Researcher: The target is a helicase, or possibly one domain of it: MHRVSRFFQPLPCSPKPIKHLYLLKCEITGLYKIGSTTGDVRVRINKLYSNSHAFQRSIKTVKVWEGCGFCEYYILQCLEKLRTPHPFYSNGHTEWFKYTSDESSLIRTVESIISSFK

The starting binder is a nanobody: QVQLQESGGGLVQPGGSLRLSCAASGFTFSDEYMYWVRQAPEKGLEWVSTIKPGGVTTYYKDSVKGRFTVSRDNAKNTLYLQMNSLKPEDAAQYYCATVLSDRPKVRFYRGQGTQVTVSS

Structure prediction before any mutation:
């Protein structure tokens, strides 16, 4: 029973917005990005890359973990050695990662880290 | 030791063609995304083209699409850029580049570049 209650997000009337964790892929570079946002992930991408429609189109949302934005900092620390600047675009570039295994393996790694907070 | 050596640049008139080559060593070339980037005087580094490891999937900056063709020969560890219908705005130092997981960090690598000059 207690684990079920951990999946309940605050009701919509909560005074604080829920942060969502997201994983993006840039199809042009093959690099991944971890971040969090209280709003729509597509709106966040558009703001980050407002002066490059080509990069906006190349960014795919791989997965969103609703309510898991609190994990962002820890996930970034766990992935620090994989981190690189985006080679062609400087906005938000410090959170890009090169991952040599398949995408499903990256997703499982992130989910394992999220689970460690439960 | 990672090495990237570009060649094939030169002076060409508008509408002309050039073929750039990049010899790569010190990493498993066939496993990596490869890029062409360019830099004009007093400008930032600009992405031109990408090719995935398999050599089938390619991407181009909109302004060069249809004029430039990226290719690779994984047996020879060589990246190519065929540039047709060259314009004055294509004049730049051209670099081949890659992103590698070289201990202890991921790093962006590029060669010394080769100069492409387009003038009437």
């Amino acid at each position: 029973m207690h684990r079920v209650s951990r999946f309940f997000q605050p009701l919509p009337c909560s005074p604080k917005p829920i942060k969502h964790l997201y994983l993006l892929k840039c199809e042009i570079t093959g690099l991944y990005k971890i971040g969090s946002t209280t709003g729509d992930v597509r709106v966040r991408i558009n703001k980050l890359y407002s002066n490059s429609h080509a990069f906006q189109r190349s960014i795919k949302t791989v997965k969103v973990w609703e309510g898991c934005g609190f994990c962002e900092y820890y996930i970034l620390q766990c992935l620090e050695k994989l981190r690189t600047p985006h080679p062609f675009y400087s906005n938000g570039h410090t959170e890009w990662f090169k991952y040599t295994s398949d995408e499903s393996s990256l997703i499982r790694t992130v989910e394992s880290i999220i689970s460690s907070f439960k | 030791q990672v090495q990237l050596q570009e060649s094939g640049g030169g002076l060409v008139q508008p509408g002309g063609s050039l073929r750039l080559s990049c010899a790569a060593s010190g990493f498993t070339f066939s496993d990596e995304y490869m890029y062409w980037v360019r830099q004009a005087p007093e400008k930032g580094l600009e992405w031109v083209s990408t090719i995935k490891p398999g050599g089938v999937t390619t991407y181009y900056k909109d302004s060069v699409k249809g004029r430039f063709t990226v290719s690779r020969d994984n047996a020879k560890n060589t990246l190519y850029l065929q540039m047709n219908s060259l314009k004055p705005e294509d004049a730049a130092q051209y670099y081949c580049a890659t992103v590698l997981s070289d201990r202890p960090k991921v790093r962006f690598y590029r060669g010394q570049g080769t100069q492409v000059t387009v003038s009437s």

How does it sit?

Modeller: Every structure and binding outcome here is computed, and nothing is measured. Numbering is sequential along each chain, not by an antibody scheme.

The nanobody mostly meets loops. Its Tyr33, Tyr35, Thr50, Lys52 and Tyr59 line the target's stretch from Glu27 to Gly30, while its Tyr35, Val37, Trp47 and Phe108 surround target Phe88. Binder Glu32, Val99 and Val106 meet target Lys98, and binder Asp62 forms a salt bridge with target Arg57.

Researcher: Binder Leu100, in CDR3, grazes target Lys98. Would arginine in place of Leu100 leave binding unaffected?

Modeller: No, predicted binding drops, and the mutant has no reliable pose. A positive charge beside that lysine may be repelled. The start remains the parent sequence, the best so far, on which each mutant is built.

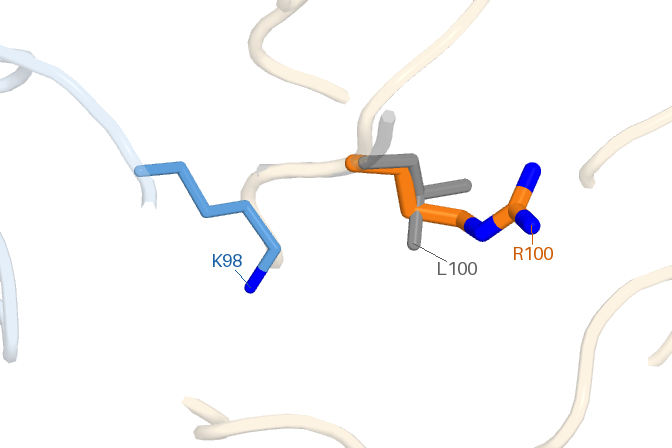
Arginine in place of Leu100 near target Lys98, with the old side chain gray, the new one orange and the target blue. Dashes in these pictures mark polar contacts in a single prediction; the discussion ignores those that don't recur across predictions.

Researcher: Take valine in place of Tyr33, leucine in place of both Tyr35 and Val106, and isoleucine in place of Phe108. The tyrosines cover target Thr29, the valine meets target Leu82, Thr84 and Lys98, and the phenylalanine meets target Pro87 and Phe88. Is affinity better than the parent's?

Modeller: No, predicted affinity is far poorer, with no dependable placement. Losing three aromatic rings and Tyr35's hydrogen bond to the target backbone probably undermines the fit, though no single substitution can be blamed.

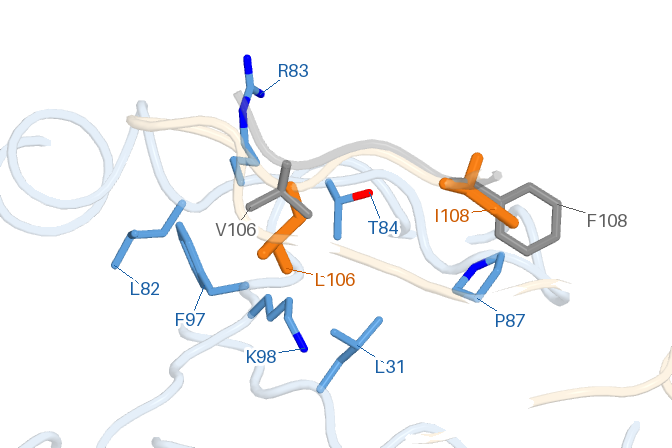
Leucine in place of Val106 and isoleucine in place of Phe108, overlaid on the parent's pose near target Leu82, Thr84 and Pro87.

Researcher: Consider aspartate in place of Val56, valine in place of Ser101, glycine in place of Pro104 and arginine in place of Lys105. Val56 has no stable contact, Ser101 brushes target Lys98 and Thr100, and the others skim target Lys81. Does this reduce binding?

Modeller: No, it greatly increases predicted binding, and this mutant becomes the parent sequence. Val101 rests against target Lys98, and binder Tyr59 gains a hydrogen bond to target Glu27, although binder Lys52 now lies near target Lys25, a like charge. Valine may suit the lysine's hydrocarbon stem better than serine does, but its contribution is not isolated.

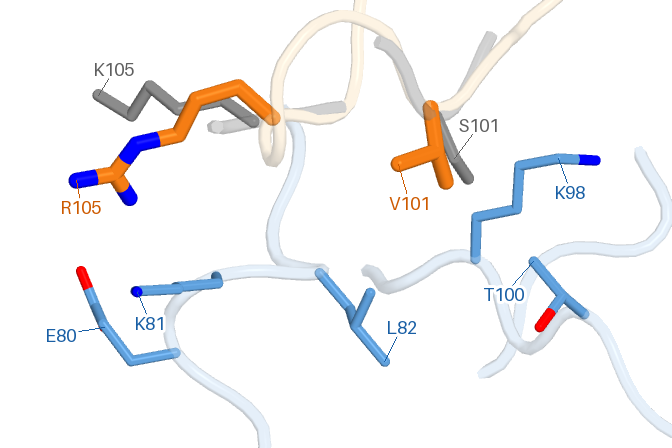
Valine in place of Ser101 and arginine in place of Lys105, with target Lys81, Lys98 and Thr100.

Researcher: Now take leucine in place of Tyr33, phenylalanine in place of Thr50, lysine in place of Tyr59 and glutamine in place of Val99. Tyr33 lies on target Thr29 and Gly30, while the others hydrogen-bond to target Ile28, Glu27 and Lys98, respectively. Is binding unaffected?

Modeller: No, computed binding falls sharply, and no trustworthy pose emerges. Three substitutions face the same target loop, so together they may spoil the match to its shape.

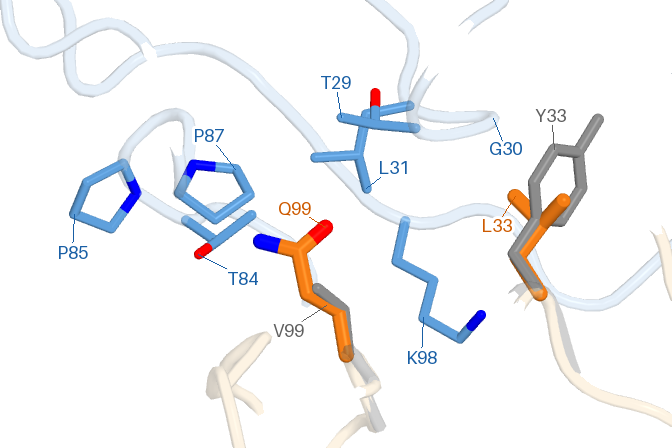
Glutamine in place of Val99 and leucine in place of Tyr33, overlaid on the parent's pose near target Thr29, Gly30 and Lys98.

Researcher: Does isoleucine in place of Val101, which leans on target Lys98, give better affinity?

Modeller: No, predicted affinity is about equal, so valine stays. Isoleucine also reaches target Leu82 and Thr100, but valine apparently supplies the useful packing already.

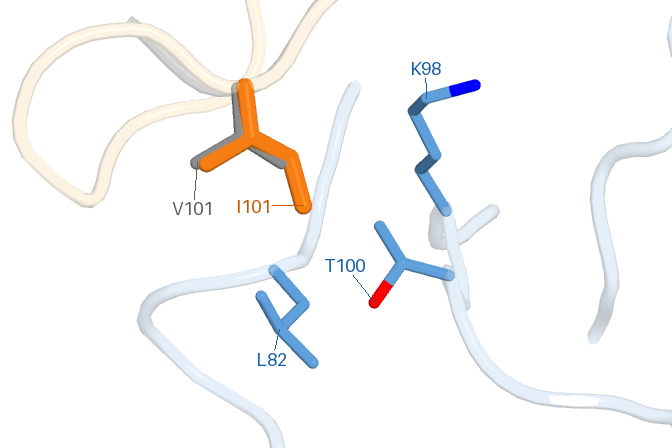
Isoleucine in place of Val101, with target Leu82, Lys98 and Thr100.

Researcher: Binder Val106 touches target Leu82, Thr84 and Lys98. Does alanine in place of Val106 reduce binding?

Modeller: No, modelled binding holds, though the substitution is not kept. Alanine loses target Lys98 but makes a backbone-to-backbone hydrogen bond with target Lys81. Binder Val99 and Val101 also pack more extensively, which may compensate.

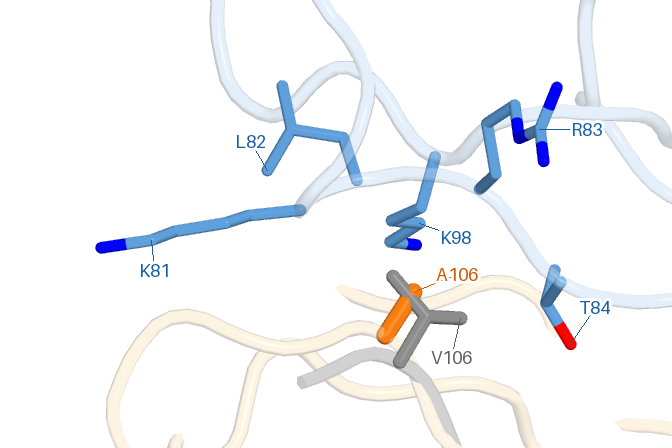
Alanine in place of Val106, with target Lys81, Leu82, Thr84 and Lys98.

Researcher: What about histidine in place of Tyr33, phenylalanine in place of Tyr59, tyrosine in place of Val99 and leucine in place of Val106? The original tyrosines line the target's Glu27 loop, and both valines contact target Lys98. Would binding stay the same?

Modeller: No, it is predicted to drop steeply. The packing persists, and Tyr99 adds target Leu31, Thr84 and Pro87. However, Phe59 lacks the hydroxyl to bond with target Glu27, and binder Lys65 approaches the similarly charged target Arg57. These changes may contribute, but do not clearly explain so large a loss.

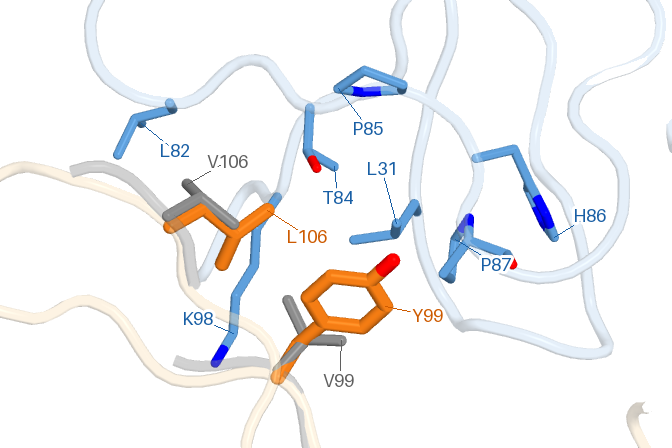
Leucine in place of Val106 and tyrosine in place of Val99, with target Leu31, Leu82, Thr84, Pro87 and Lys98.

Researcher: Does proline in place of Tyr33, the ring over target Thr29 and Gly30, improve affinity?

Modeller: No, expected affinity is far poorer, and the placement becomes uncertain. Proline removes a broad packing surface and restricts the backbone, and either could unsettle CDR1.

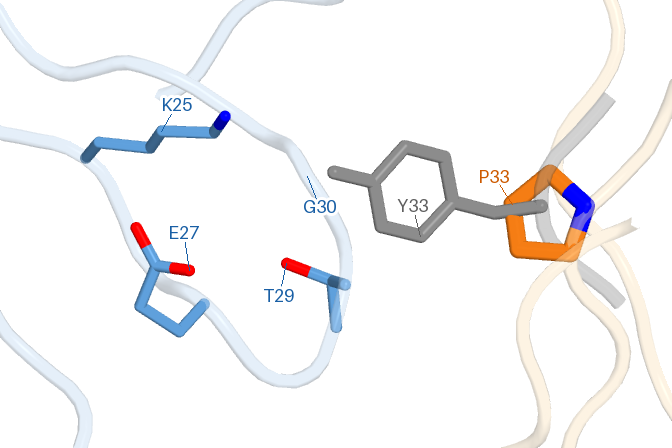
Proline in place of Tyr33, with target Glu27, Thr29 and Gly30.

Researcher: Consider arginine in place of Ser30, glutamine in place of Glu32, alanine in place of Val106 and tyrosine in place of Phe108. Ser30 has no lasting contact, Glu32 and Val106 meet target Lys98, and Phe108 meets target Pro87 and Phe88. Is binding reduced?

Modeller: No, predicted binding holds, and the parent sequence stays. Gln32 trades the salt bridge with target Lys98 for a hydrogen bond, plausibly an adequate replacement. Ala106 again bonds to the backbone of target Lys81, Tyr108 retains only target Pro87, and Arg30 finds no steady partner.

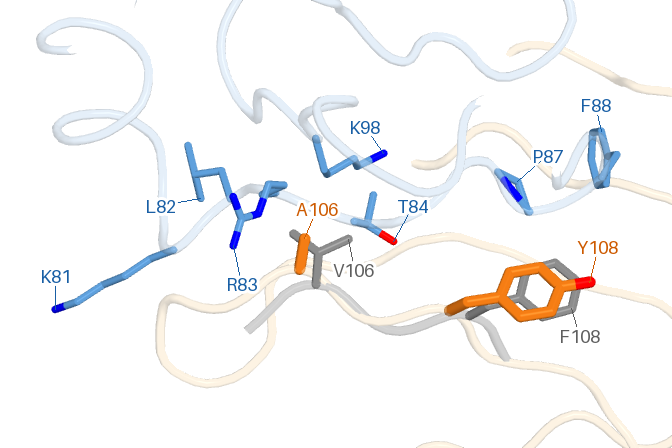
Alanine in place of Val106 and tyrosine in place of Phe108, with target Lys81, Leu82, Pro87 and Phe88.

Researcher: Take arginine in place of Glu32, serine in place of Thr50, glutamine in place of Tyr59 and asparagine in place of Gly104. The originals touch target Lys98, Ile28, Glu27 and, faintly, Lys81, respectively. Is binding left unchanged?

Modeller: No, computed binding drops a long way, without a credible pose. Arginine probably turns attraction to target Lys98 into repulsion, though reduced packing around target Ile28 could also matter.

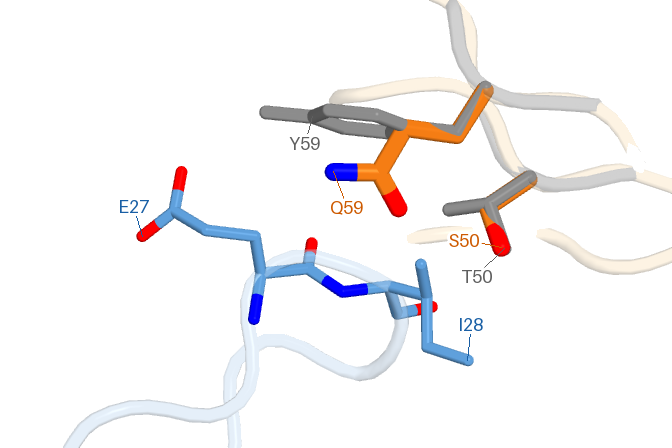
Glutamine in place of Tyr59 and serine in place of Thr50, overlaid on the parent's pose near target Glu27 and Ile28.

Researcher: Suppose we have phenylalanine in place of Tyr35, leucine in place of Thr50, arginine in place of Leu100 and lysine in place of Phe108. Tyr35 and Thr50 bond to the backbone of target Thr29 and Ile28, Leu100 brushes target Lys98, and Phe108 contacts target Pro87 and Phe88. Is affinity better?

Modeller: No, predicted affinity is much poorer, and the pose is unresolved. Likely costs include the two lost hydroxyls and a charge on a nonpolar patch. Arg100 is also unfavorable alone in the starting design.

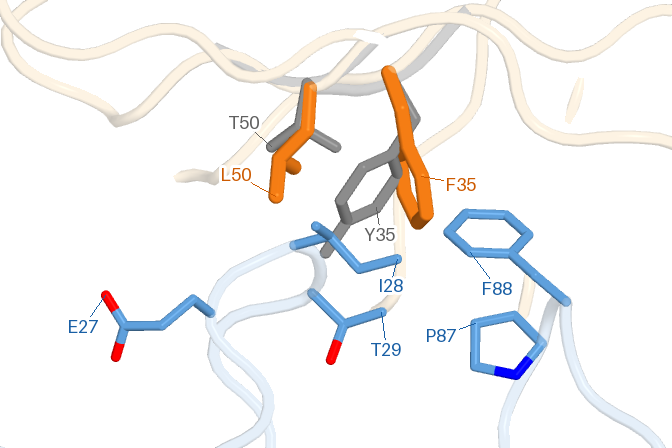
Phenylalanine in place of Tyr35 and leucine in place of Thr50, overlaid on the parent's pose near target Ile28, Thr29 and Phe88.

Researcher: And tryptophan in place of Tyr35, valine in place of Thr50, glutamine in place of Arg105 and threonine in place of Val106? Tyr35 and Thr50 make those same backbone bonds, Arg105 skims target Lys81, and Val106 sits against target Leu82. Does binding weaken?

Modeller: Yes, greatly in the prediction, with no convincing pose. Valine resembles threonine in shape but lacks its hydroxyl, and tryptophan may crowd target Phe88. The individual effects cannot be separated.

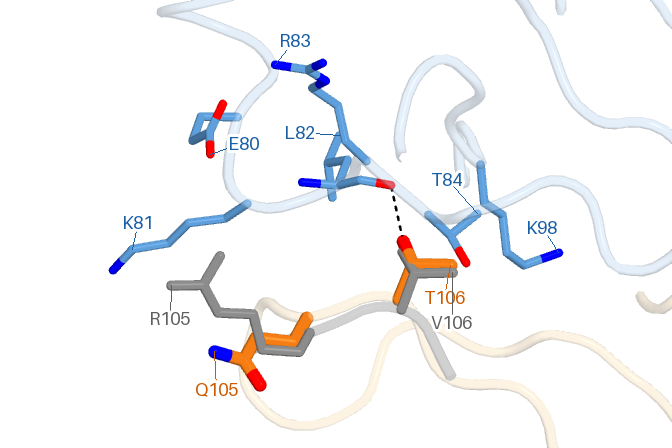
Threonine in place of Val106 and glutamine in place of Arg105, overlaid on the parent's pose near target Lys81, Leu82 and Thr84.

Researcher: Binder Glu32 forms a salt bridge with target Lys98. Would serine in place of Glu32 leave binding unaffected?

Modeller: No, modelled binding falls heavily, and the binder cannot be placed reliably. Serine is probably too short to reach the lysine. Since the mutant carrying glutamine holds up, reach and hydrogen-bond acceptance may matter more than a full negative charge.

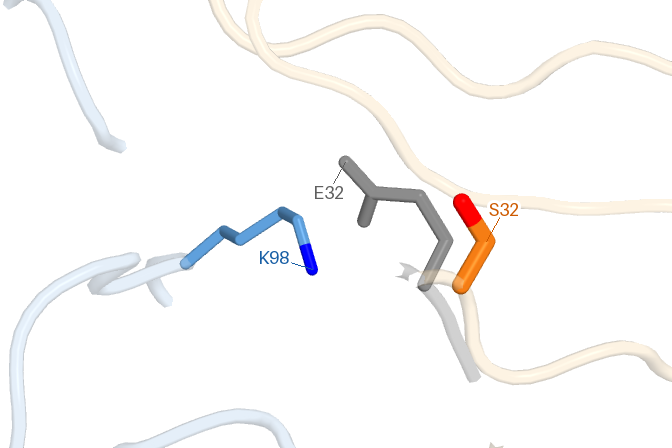
Serine in place of Glu32, with target Lys98.

Researcher: Does tryptophan in place of Arg105, which only grazes target Lys81, give better affinity?

Modeller: No, computed affinity is about equal, so arginine stays. Tryptophan makes the same glancing contact, suggesting a tolerant position at the rim.

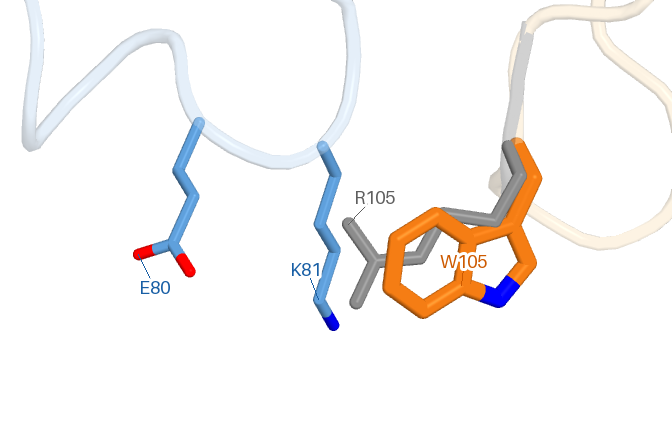
Tryptophan in place of Arg105, with target Glu80 and Lys81.

Researcher: In the parent sequence, binder Lys52 lies near target Lys25. Does isoleucine in place of Lys52 reduce binding?

Modeller: No, it increases predicted binding, and the substitution is carried forward. Ile52 makes no persistent contact, and binder Tyr59 loses its hydrogen bond to target Glu27. Relief of repulsion between the lysines is the likely benefit, even though Lys52 pairs with target Glu27 in the starting design.

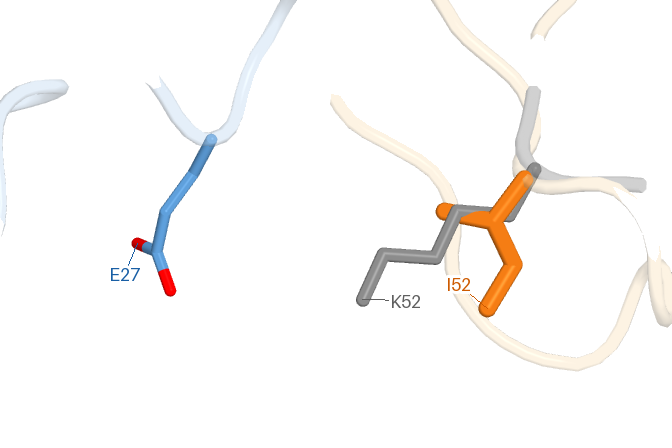
Isoleucine in place of Lys52, with target Glu27.

Researcher: Consider phenylalanine in place of Tyr33, tyrosine in place of Thr50, lysine in place of Val99 and arginine in place of Gly104. The originals meet target Thr29, Ile28, Lys98 and, lightly, Lys81, respectively. Is binding unaffected?

Modeller: No, predicted binding is far weaker than the new parent's, with no settled pose. A ring may not fit in threonine's space, and the added positive charges may clash with the target's lysines.

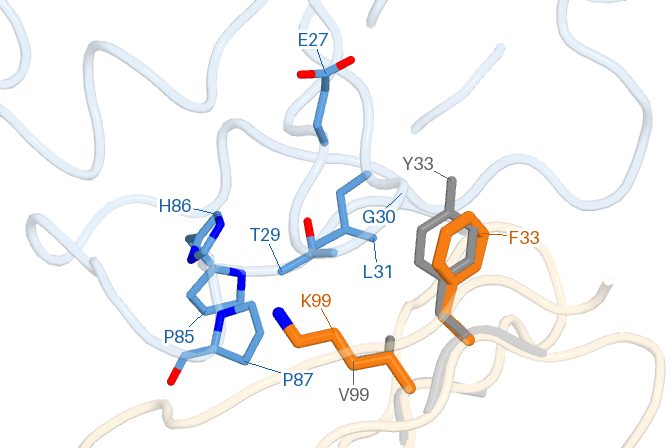
Phenylalanine in place of Tyr33 and lysine in place of Val99, overlaid on the parent's pose near target Thr29, Gly30 and Leu31.

Researcher: Which design ranks highest overall?

Modeller: The one with isoleucine in place of Lys52, aspartate in place of Val56, valine in place of Ser101, glycine in place of Pro104 and arginine in place of Lys105. Its interface is confidently modelled, and its predicted binding is far better than the start's.

Its sequence is: QVQLQESGGGLVQPGGSLRLSCAASGFTFSDEYMYWVRQAPEKGLEWVSTIIPGGDTTYYKDSVKGRFTVSRDNAKNTLYLQMNSLKPEDAAQYYCATVLVDRGRVRFYRGQGTQVTVSS

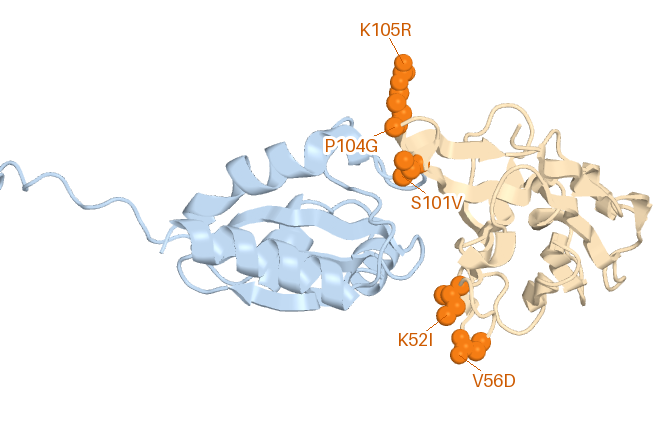
The whole final complex, with the target pale blue, the binder pale orange and side chains that differ from the start as orange spheres.

Researcher: What does this target want from a binder?

Modeller: The predictions favor a long hydrogen-bond acceptor at binder position 32 for target Lys98, with valine or isoleucine at 101 and Val99's backbone bond alongside. They favor binder Tyr33 over target Thr29 and Gly30, with binder Tyr35 and Thr50 bonding to that loop's backbone and Tyr59 lying against it. Binder Val37, Trp47 and Phe108 provide nonpolar surroundings for target Phe88, and binder Asp62 pairs with target Arg57. Positions 35, 50, 59, 99 and 108 change only in groups, and 37, 47 and 62 never change, so their requirements are less certain.

Binder position 105 tolerates bulk and 106 accepts alanine, but extra contacts alone do not ensure a gain. The predictions argue against lysine at 52, arginine at 100, serine at 32 and proline at 33, and against replacing several loop-facing rings and hydroxyls at once.